# A minibinder on the acidic face of a DUF7660 domain-containing protein

The surface covered by this 94-residue minibinder was built from helices and loops of its target, a DUF7660 domain-containing protein. Acidic side chains were spread across it, alongside a loop bearing a phenylalanine and a patch of hydrophobic residues. The binder met them mainly with its strands and connecting loops.

Target sequence: MQLHEQLETVVDETTFLAFVAALEKDRRASAGGRVDDFGRNEHGWENHSIEDFLEAAHAWAEDSEFGSKQGLASESPWKKFAVFLFCGKIYE

Starting binder sequence: MSEKLLEIREKTRKTKRSLSKTLRFKDGIRIKVVKNKDGKYLLRLVYIKGYEVIERIEFKGLDSLEEVLEIVKKHYNFSKEVLEEIMKKFKILQ

This is the structural model for those sequences.
Amino acid sequence: MQLHEQLETVVDETTFLAFVAALEKDRRASAGGRVDDFGRNEHGWENHSIEDFLEAAHAWAEDSEFGSKQGLASESPWKKFAVFLFCGKIYE
Amino acid sequence: MSEKLLEIREKTRKTKRSLSKTLRFKDGIRIKVVKNKDGKYLLRLVYIKGYEVIERIEFKGLDSLEEVLEIVKKHYNFSKEVLEEIMKKFKILQ
Repeated sequence: MQLHEQLETVVDETTFLAFVAALEKDRRASAGGRVDDFGRNEHGWENHSIEDFLEAAHAWAEDSEFGSKQGLASESPWKKFAVFLFCGKIYE
Repeated sequence: MSEKLLEIREKTRKTKRSLSKTLRFKDGIRIKVVKNKDGKYLLRLVYIKGYEVIERIEFKGLDSLEEVLEIVKKHYNFSKEVLEEIMKKFKILQ
């Protein structure tokens, strides 16, 4: 199951923690990948430090009103937190 | 004054390998420019909708900020005022 597909399954603590485990595994897989002279990573991670991961997730939350602008207002808080962490990987 | 100018947010990153700046537009446009140690530029044009990356286009190994800005100009239909502000914000990379 791709990470973004698993993200869509998150509704409670159990499915959230499963997603966090999947995100960790995804990051560990990317740690073996090369980072080029421009800081690019071949495994789709756009943010390569803890600081950049946190900044990206925070930027998404500010831009989206924590997902309220994107249809997340009625979703489980666990879904919102999972999207937050996912944006730490992909948000620019 | 364009409404688009009032909604540009920016982020600068400096690493051992590079200096980069990202311009974040409210409509989901992201323009990222990276200058590496060799003085070469990478340009990344990104469109994000929600938490989904809709488009990501890269131009690698560019020789100057002028070349970068010409690509931005050709790809987007920004007003002259917006393009001038974009150029000003990326000057830190020179």

All structures and changes in binding described here were computed, not measured. Each step applied substitutions to the best design so far, called the reference, and was judged against it. Substituted positions always belong to the binder.

## The phenylalanine loop and the hydrophobic patch

The first step combined L to K at position 42 with Y to H at position 51. L42 had rested against target F38 and R40, while Y51 had touched target L7, L72 and V83 and hydrogen-bonded to E8. With both substitutions, the modelled complex seemed about as tightly bound, and the reference stayed. K42 formed a salt bridge with target D37, and H51 lay against target V83 and F86 without the hydrogen bond. A gain may have offset a loss.

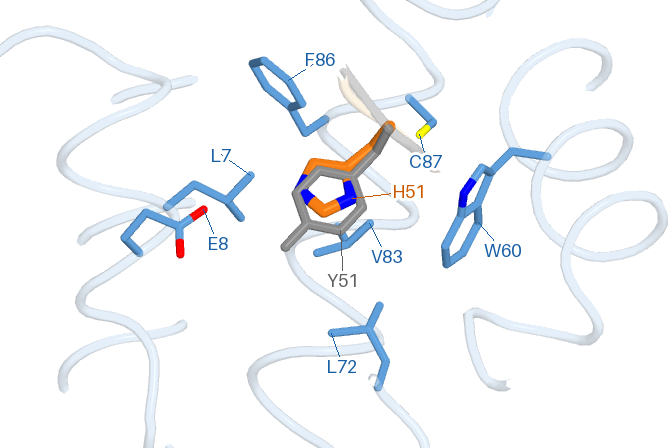
Y to H at position 51, with the old side chain gray, the new one orange, and target residues including L7, E8, V83 and F86 blue. Here and below, any dashes link polar atoms that lie close in one sampled model; the text goes by what most predictions agree on, which may be fewer bonds.

The next step paired L to A at position 42, beside target F38 and R40, with K to E at position 88, a helical site without lasting target contact. I'd call the pair a winner for predicted binding, by a large margin, and it became the reference. A42 touched only target F38, which lost binder N36 but gained binder K32 and R44 as neighbours, with K32 also hydrogen-bonding to its backbone. The smaller alanine perhaps let the ring settle among these side chains, although neither substitution was tested alone.

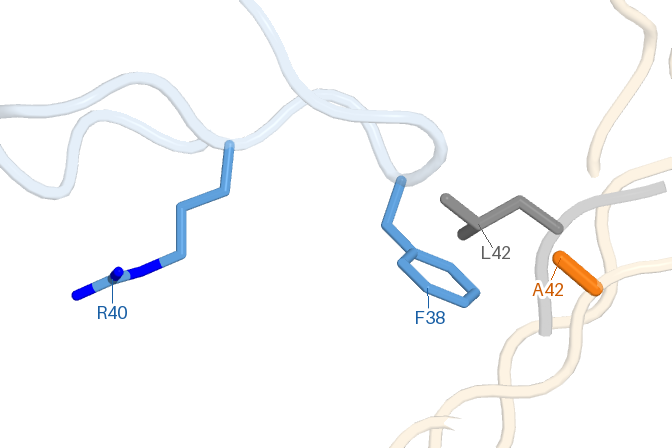
L to A at position 42, beside target F38 and R40.

T to E at position 22 came with Y to F at position 51. T22 had only grazed target E92, and Y51 now lay against target L7, V83 and F86, still bonded to E8. According to the prediction, this variant bound worse than the reference. F51 kept the hydrophobic contacts but lost the hydrogen bond, while E22 pressed against target E92. Either the missing bond or repulsion between carboxylates could have been responsible.

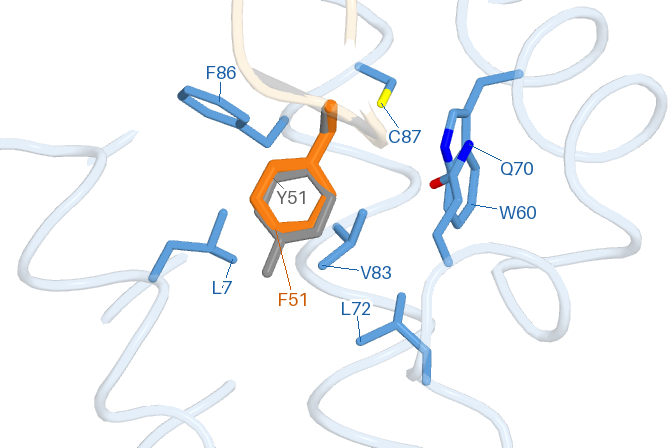
Y to F at position 51, among target residues including L7, V83 and F86.

## The acidic helix and the neighbouring patch

M replaced R at position 9, on the first strand, where the arginine had formed salt bridges with target E62 and D63. The variant was computed to bind less strongly than the reference. The uncharged methionine made no lasting contact with the target, though that alone did not establish the cause.

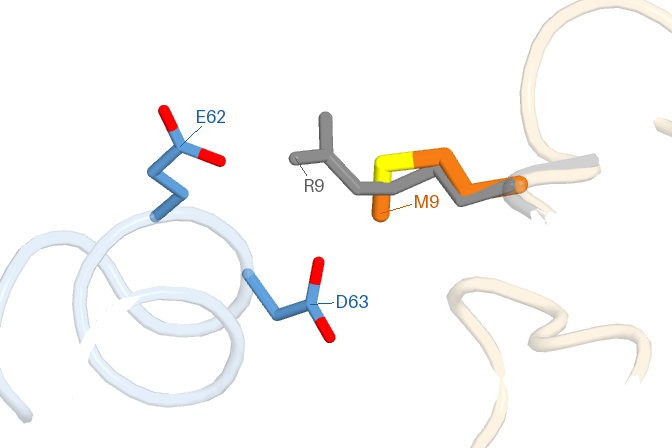
R to M at position 9, near target E62 and D63.

Y to F at position 51 was then tried alone, removing the hydroxyl that had bonded to target E8. The predicted binding verdict was steady, and the tyrosine stayed. F51 touched target L7, V83, F86 and C87, while binder R56 gained salt bridges with target E46 and E92. The hydroxyl thus appeared dispensable, which pointed to binder E22 as the likelier liability in the earlier pair.

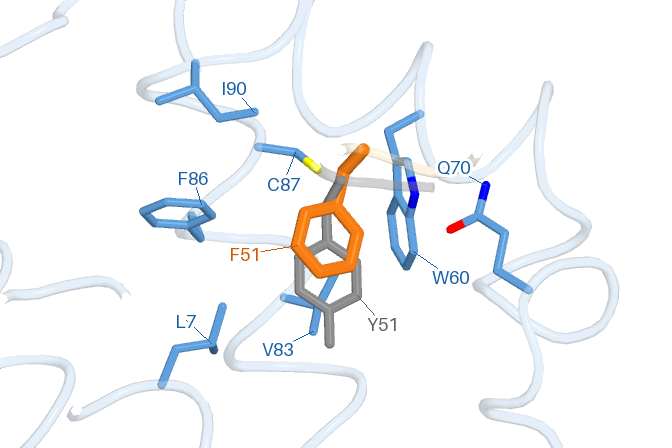
Y to F at position 51, with target residues including L7, V83, F86 and C87.

R to S at position 9 again removed the partner of target E62 and D63. With serine, the modelled complex seemed about as tightly bound as the reference. S9 had no lasting target contact either, so the lost salt bridges could not by themselves account for the methionine result. The contacts did not explain the difference.

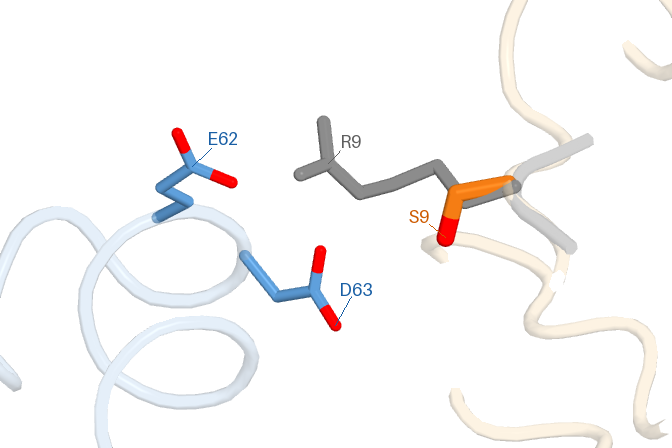
R to S at position 9, near target E62 and D63.

R to E at position 13 was combined with R to T at position 17. R13 had paired with target D52 and hydrogen-bonded to N47 and the backbone of E46, whereas R17, in a loop, had no regular partner. I'd call the pair neutral for predicted binding, and it was not kept. E13 lost those bonds and put a negative charge near target D52, while T17 remained unengaged. The contacts gave no reason for this tolerance.

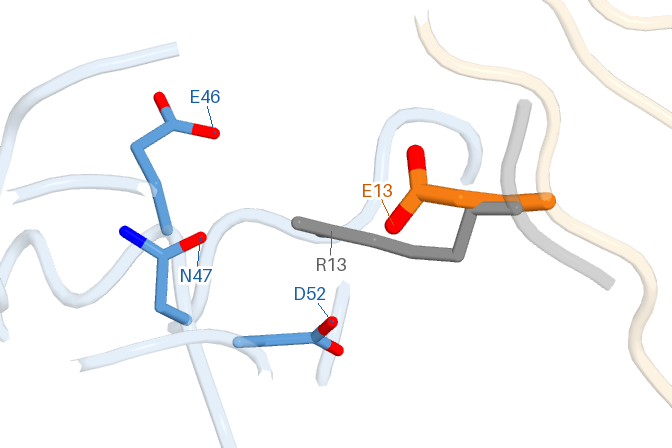
R to E at position 13, near target E46, N47 and D52.

## The central arginines and the hydrophobic sites beside them

One step joined R to H at position 44 with K to D at position 60. R44, on the fourth strand, had leaned on target F38 and formed salt bridges with E46 and E92, while K60 had touched target D37. The prediction had this variant binding far worse than the reference. H44 still met target F38 and hydrogen-bonded to E92, but both of the position's salt bridges were gone, and D60 sat near the like-charged target D37. Both changes plausibly made the binder a poorer match for an acidic surface.

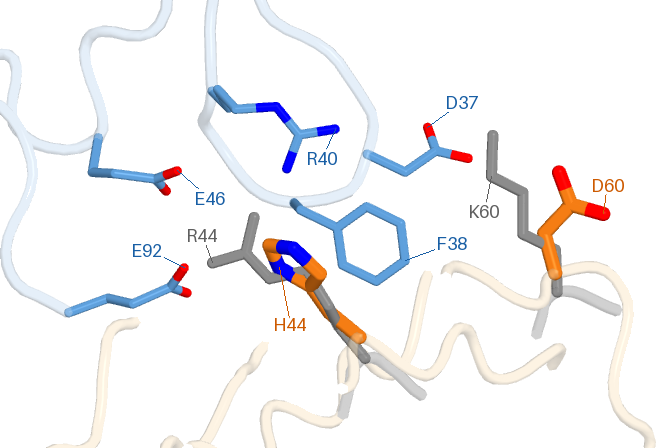
R to H at position 44 and K to D at position 60, with target D37, F38, R40, E46 and E92.

R to Q at position 44 changed only the arginine that had spanned target F38, E46 and E92. This variant was expected to bind less strongly than the reference. Q44 kept the contact with target F38 but neither salt bridge, and binder R56 paired with target E46 instead. Packing alone was apparently insufficient, suggesting that the positive charge mattered here.

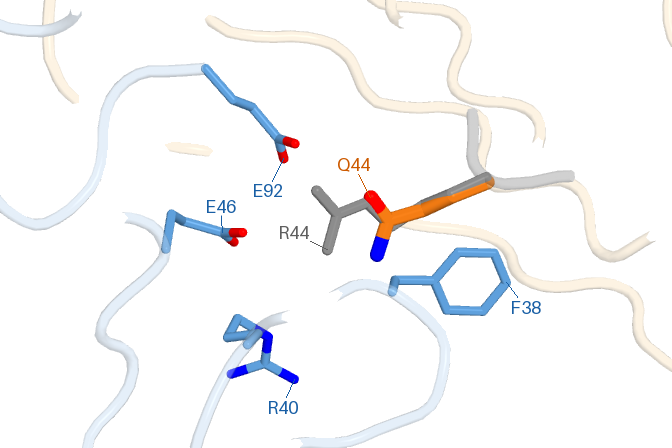
R to Q at position 44, with target F38, R40, E46 and E92.

Y to V at position 51 replaced the ring that had covered target L7, V83 and F86. By the computed verdict, binding worsened. V51 reached only target F86, and binder I48 lost its contact with target Y91. Since phenylalanine had been tolerated, as had histidine within a pair, the patch probably needed the reach of a ring.

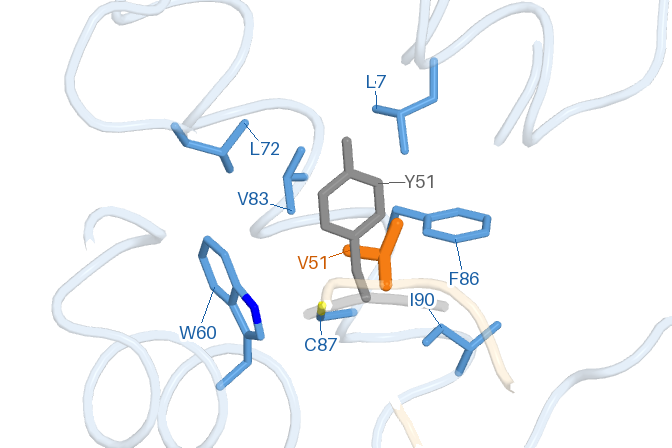
Y to V at position 51, facing target residues including L7, V83 and F86.

On the fifth strand, R to Q at position 56 accompanied E to N at position 58. R56 had lain against the like-charged target R40, and E58 had touched target F38 near the acidic D36. With these substitutions, the modelled complex seemed more loosely bound. Q56 hydrogen-bonded to target R40, and N58 still touched target F38. Two apparent repulsions had gone, so the local contacts did not explain the loss.

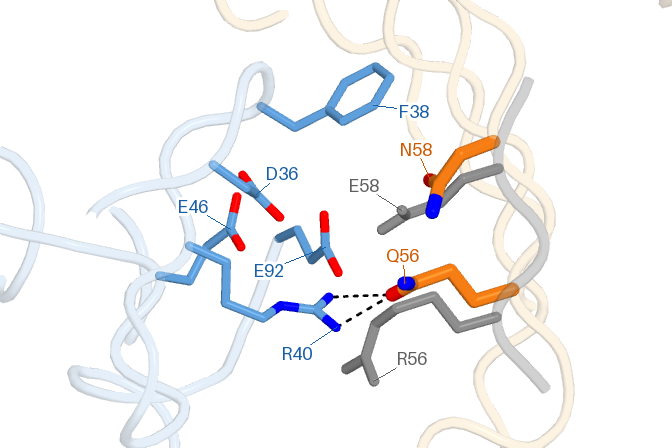
R to Q at position 56 and E to N at position 58, with target D36, F38, R40, E46 and E92.

R to E at position 56 reversed the charge next to target R40. According to the prediction, the variant bound worse than the reference. E56 gained a salt bridge with target R40 but also lay near target E46 and E92, whose repulsion may have outweighed it. Both variants lacking R56 also brought binder R44 near target R40 and D36, so the arginine may have helped organize a wider network of charges.

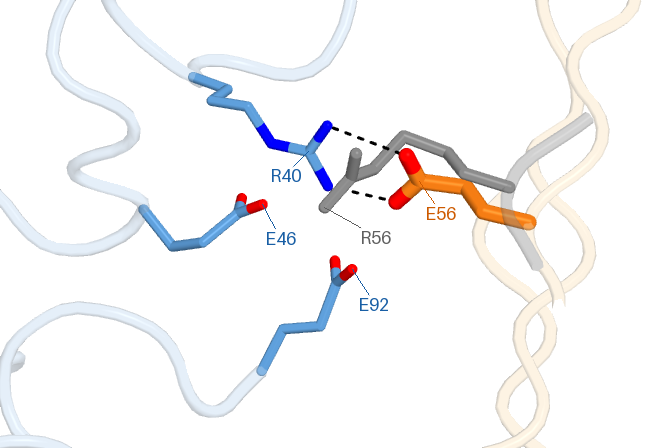
R to E at position 56, with target R40, E46 and E92.

## The fourth strand and the rim

L to I at position 43 altered a residue that had merely brushed target F38. The variant was computed to bind about as strongly as the reference, which stayed. I43 was equally marginal, probably leaving its shape little influence on the interface.

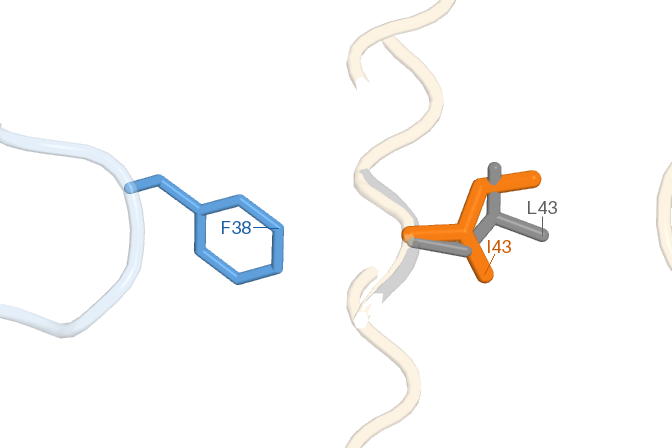
L to I at position 43, near target F38.

I to M at position 48 changed a side chain that had rested on target Y91. The predicted verdict was improved binding, and this variant became the reference. M48 touched both I90 and Y91 of the target. Binder R24 and R30 also closed on Y91, and binder K49 met target Q70, although salt bridges to target D52 and D63 were lost. The longer, more flexible methionine probably fitted this hydrophobic surface more fully.

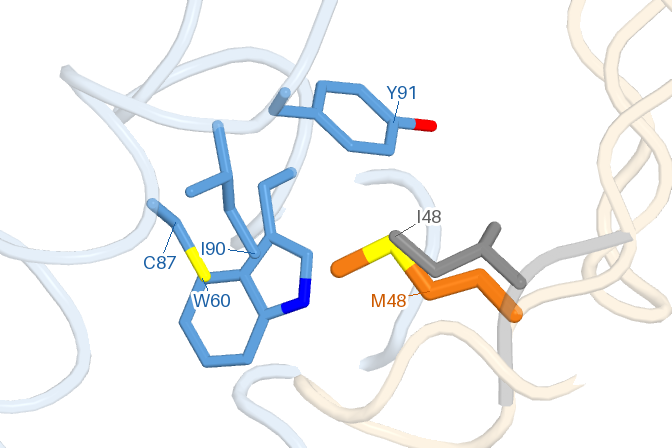
I to M at position 48, with target W60, C87, I90 and Y91.

K to D at position 4 and E to K at position 52 reversed two charges that had no lasting target contact. I'd call them neutral for predicted binding, and neither was kept. D4 remained unengaged and K52 just grazed target E8. Elsewhere, binder K60 paired with target D37, while contacts with target I90 and Q70 were lost, perhaps cancelling the gain.

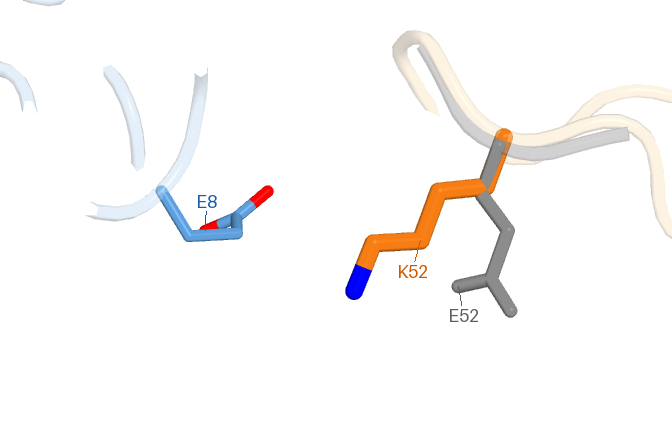
E to K at position 52, near target E8.

K to T at position 14 replaced a first-strand lysine with no regular target partner. In the prediction, the variant bound much like the reference, which was retained. T14 also stayed clear of the target, probably explaining the indifference, although binder K60 again paired with target D37.

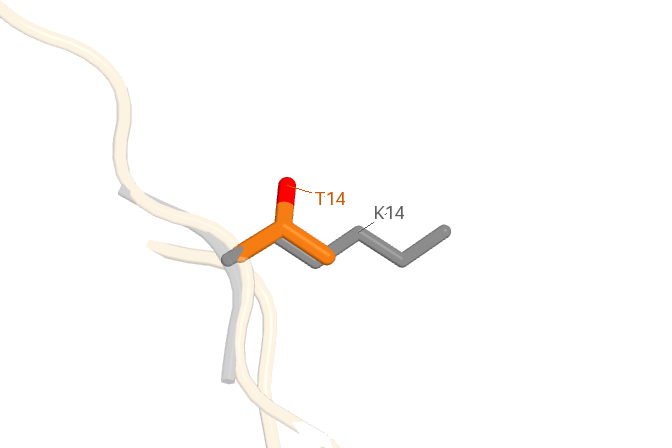
K to T at position 14, with no target residue close enough to be drawn.

## The interface as a whole

The best design carried L to A at position 42, I to M at position 48 and K to E at position 88. It was predicted to bind far better than the starting design, through a confidently modelled interface.

Final binder sequence: MSEKLLEIREKTRKTKRSLSKTLRFKDGIRIKVVKNKDGKYALRLVYMKGYEVIERIEFKGLDSLEEVLEIVKKHYNFSKEVLEEIMEKFKILQ

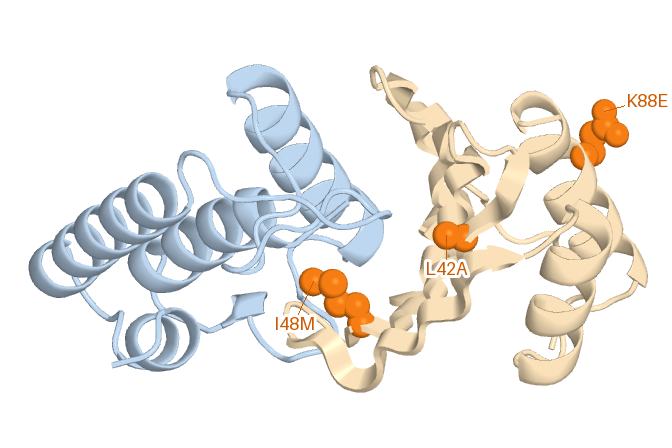
The final complex, with the target pale blue, the binder pale orange and the side chains that differ from the start as orange spheres.

The predictions favored close packing at two hydrophobic sites. Around target F38, they favored a small residue at binder position 42, flanked by K32, V34 and R44, though the alanine was only tested together with E88. On the helical patch, they favored methionine at position 48 against target I90 and Y91, and an aromatic ring at position 51, with or without a hydroxyl.

Among the charges, the predictions favored arginine at position 44, paired with target E46 and E92, and arginine at position 56 nearby. The salt bridges from positions 9 and 13 appeared more expendable. They disfavored methionine at position 9, valine at position 51, and acidic side chains near target E92, as at position 56 and probably position 22.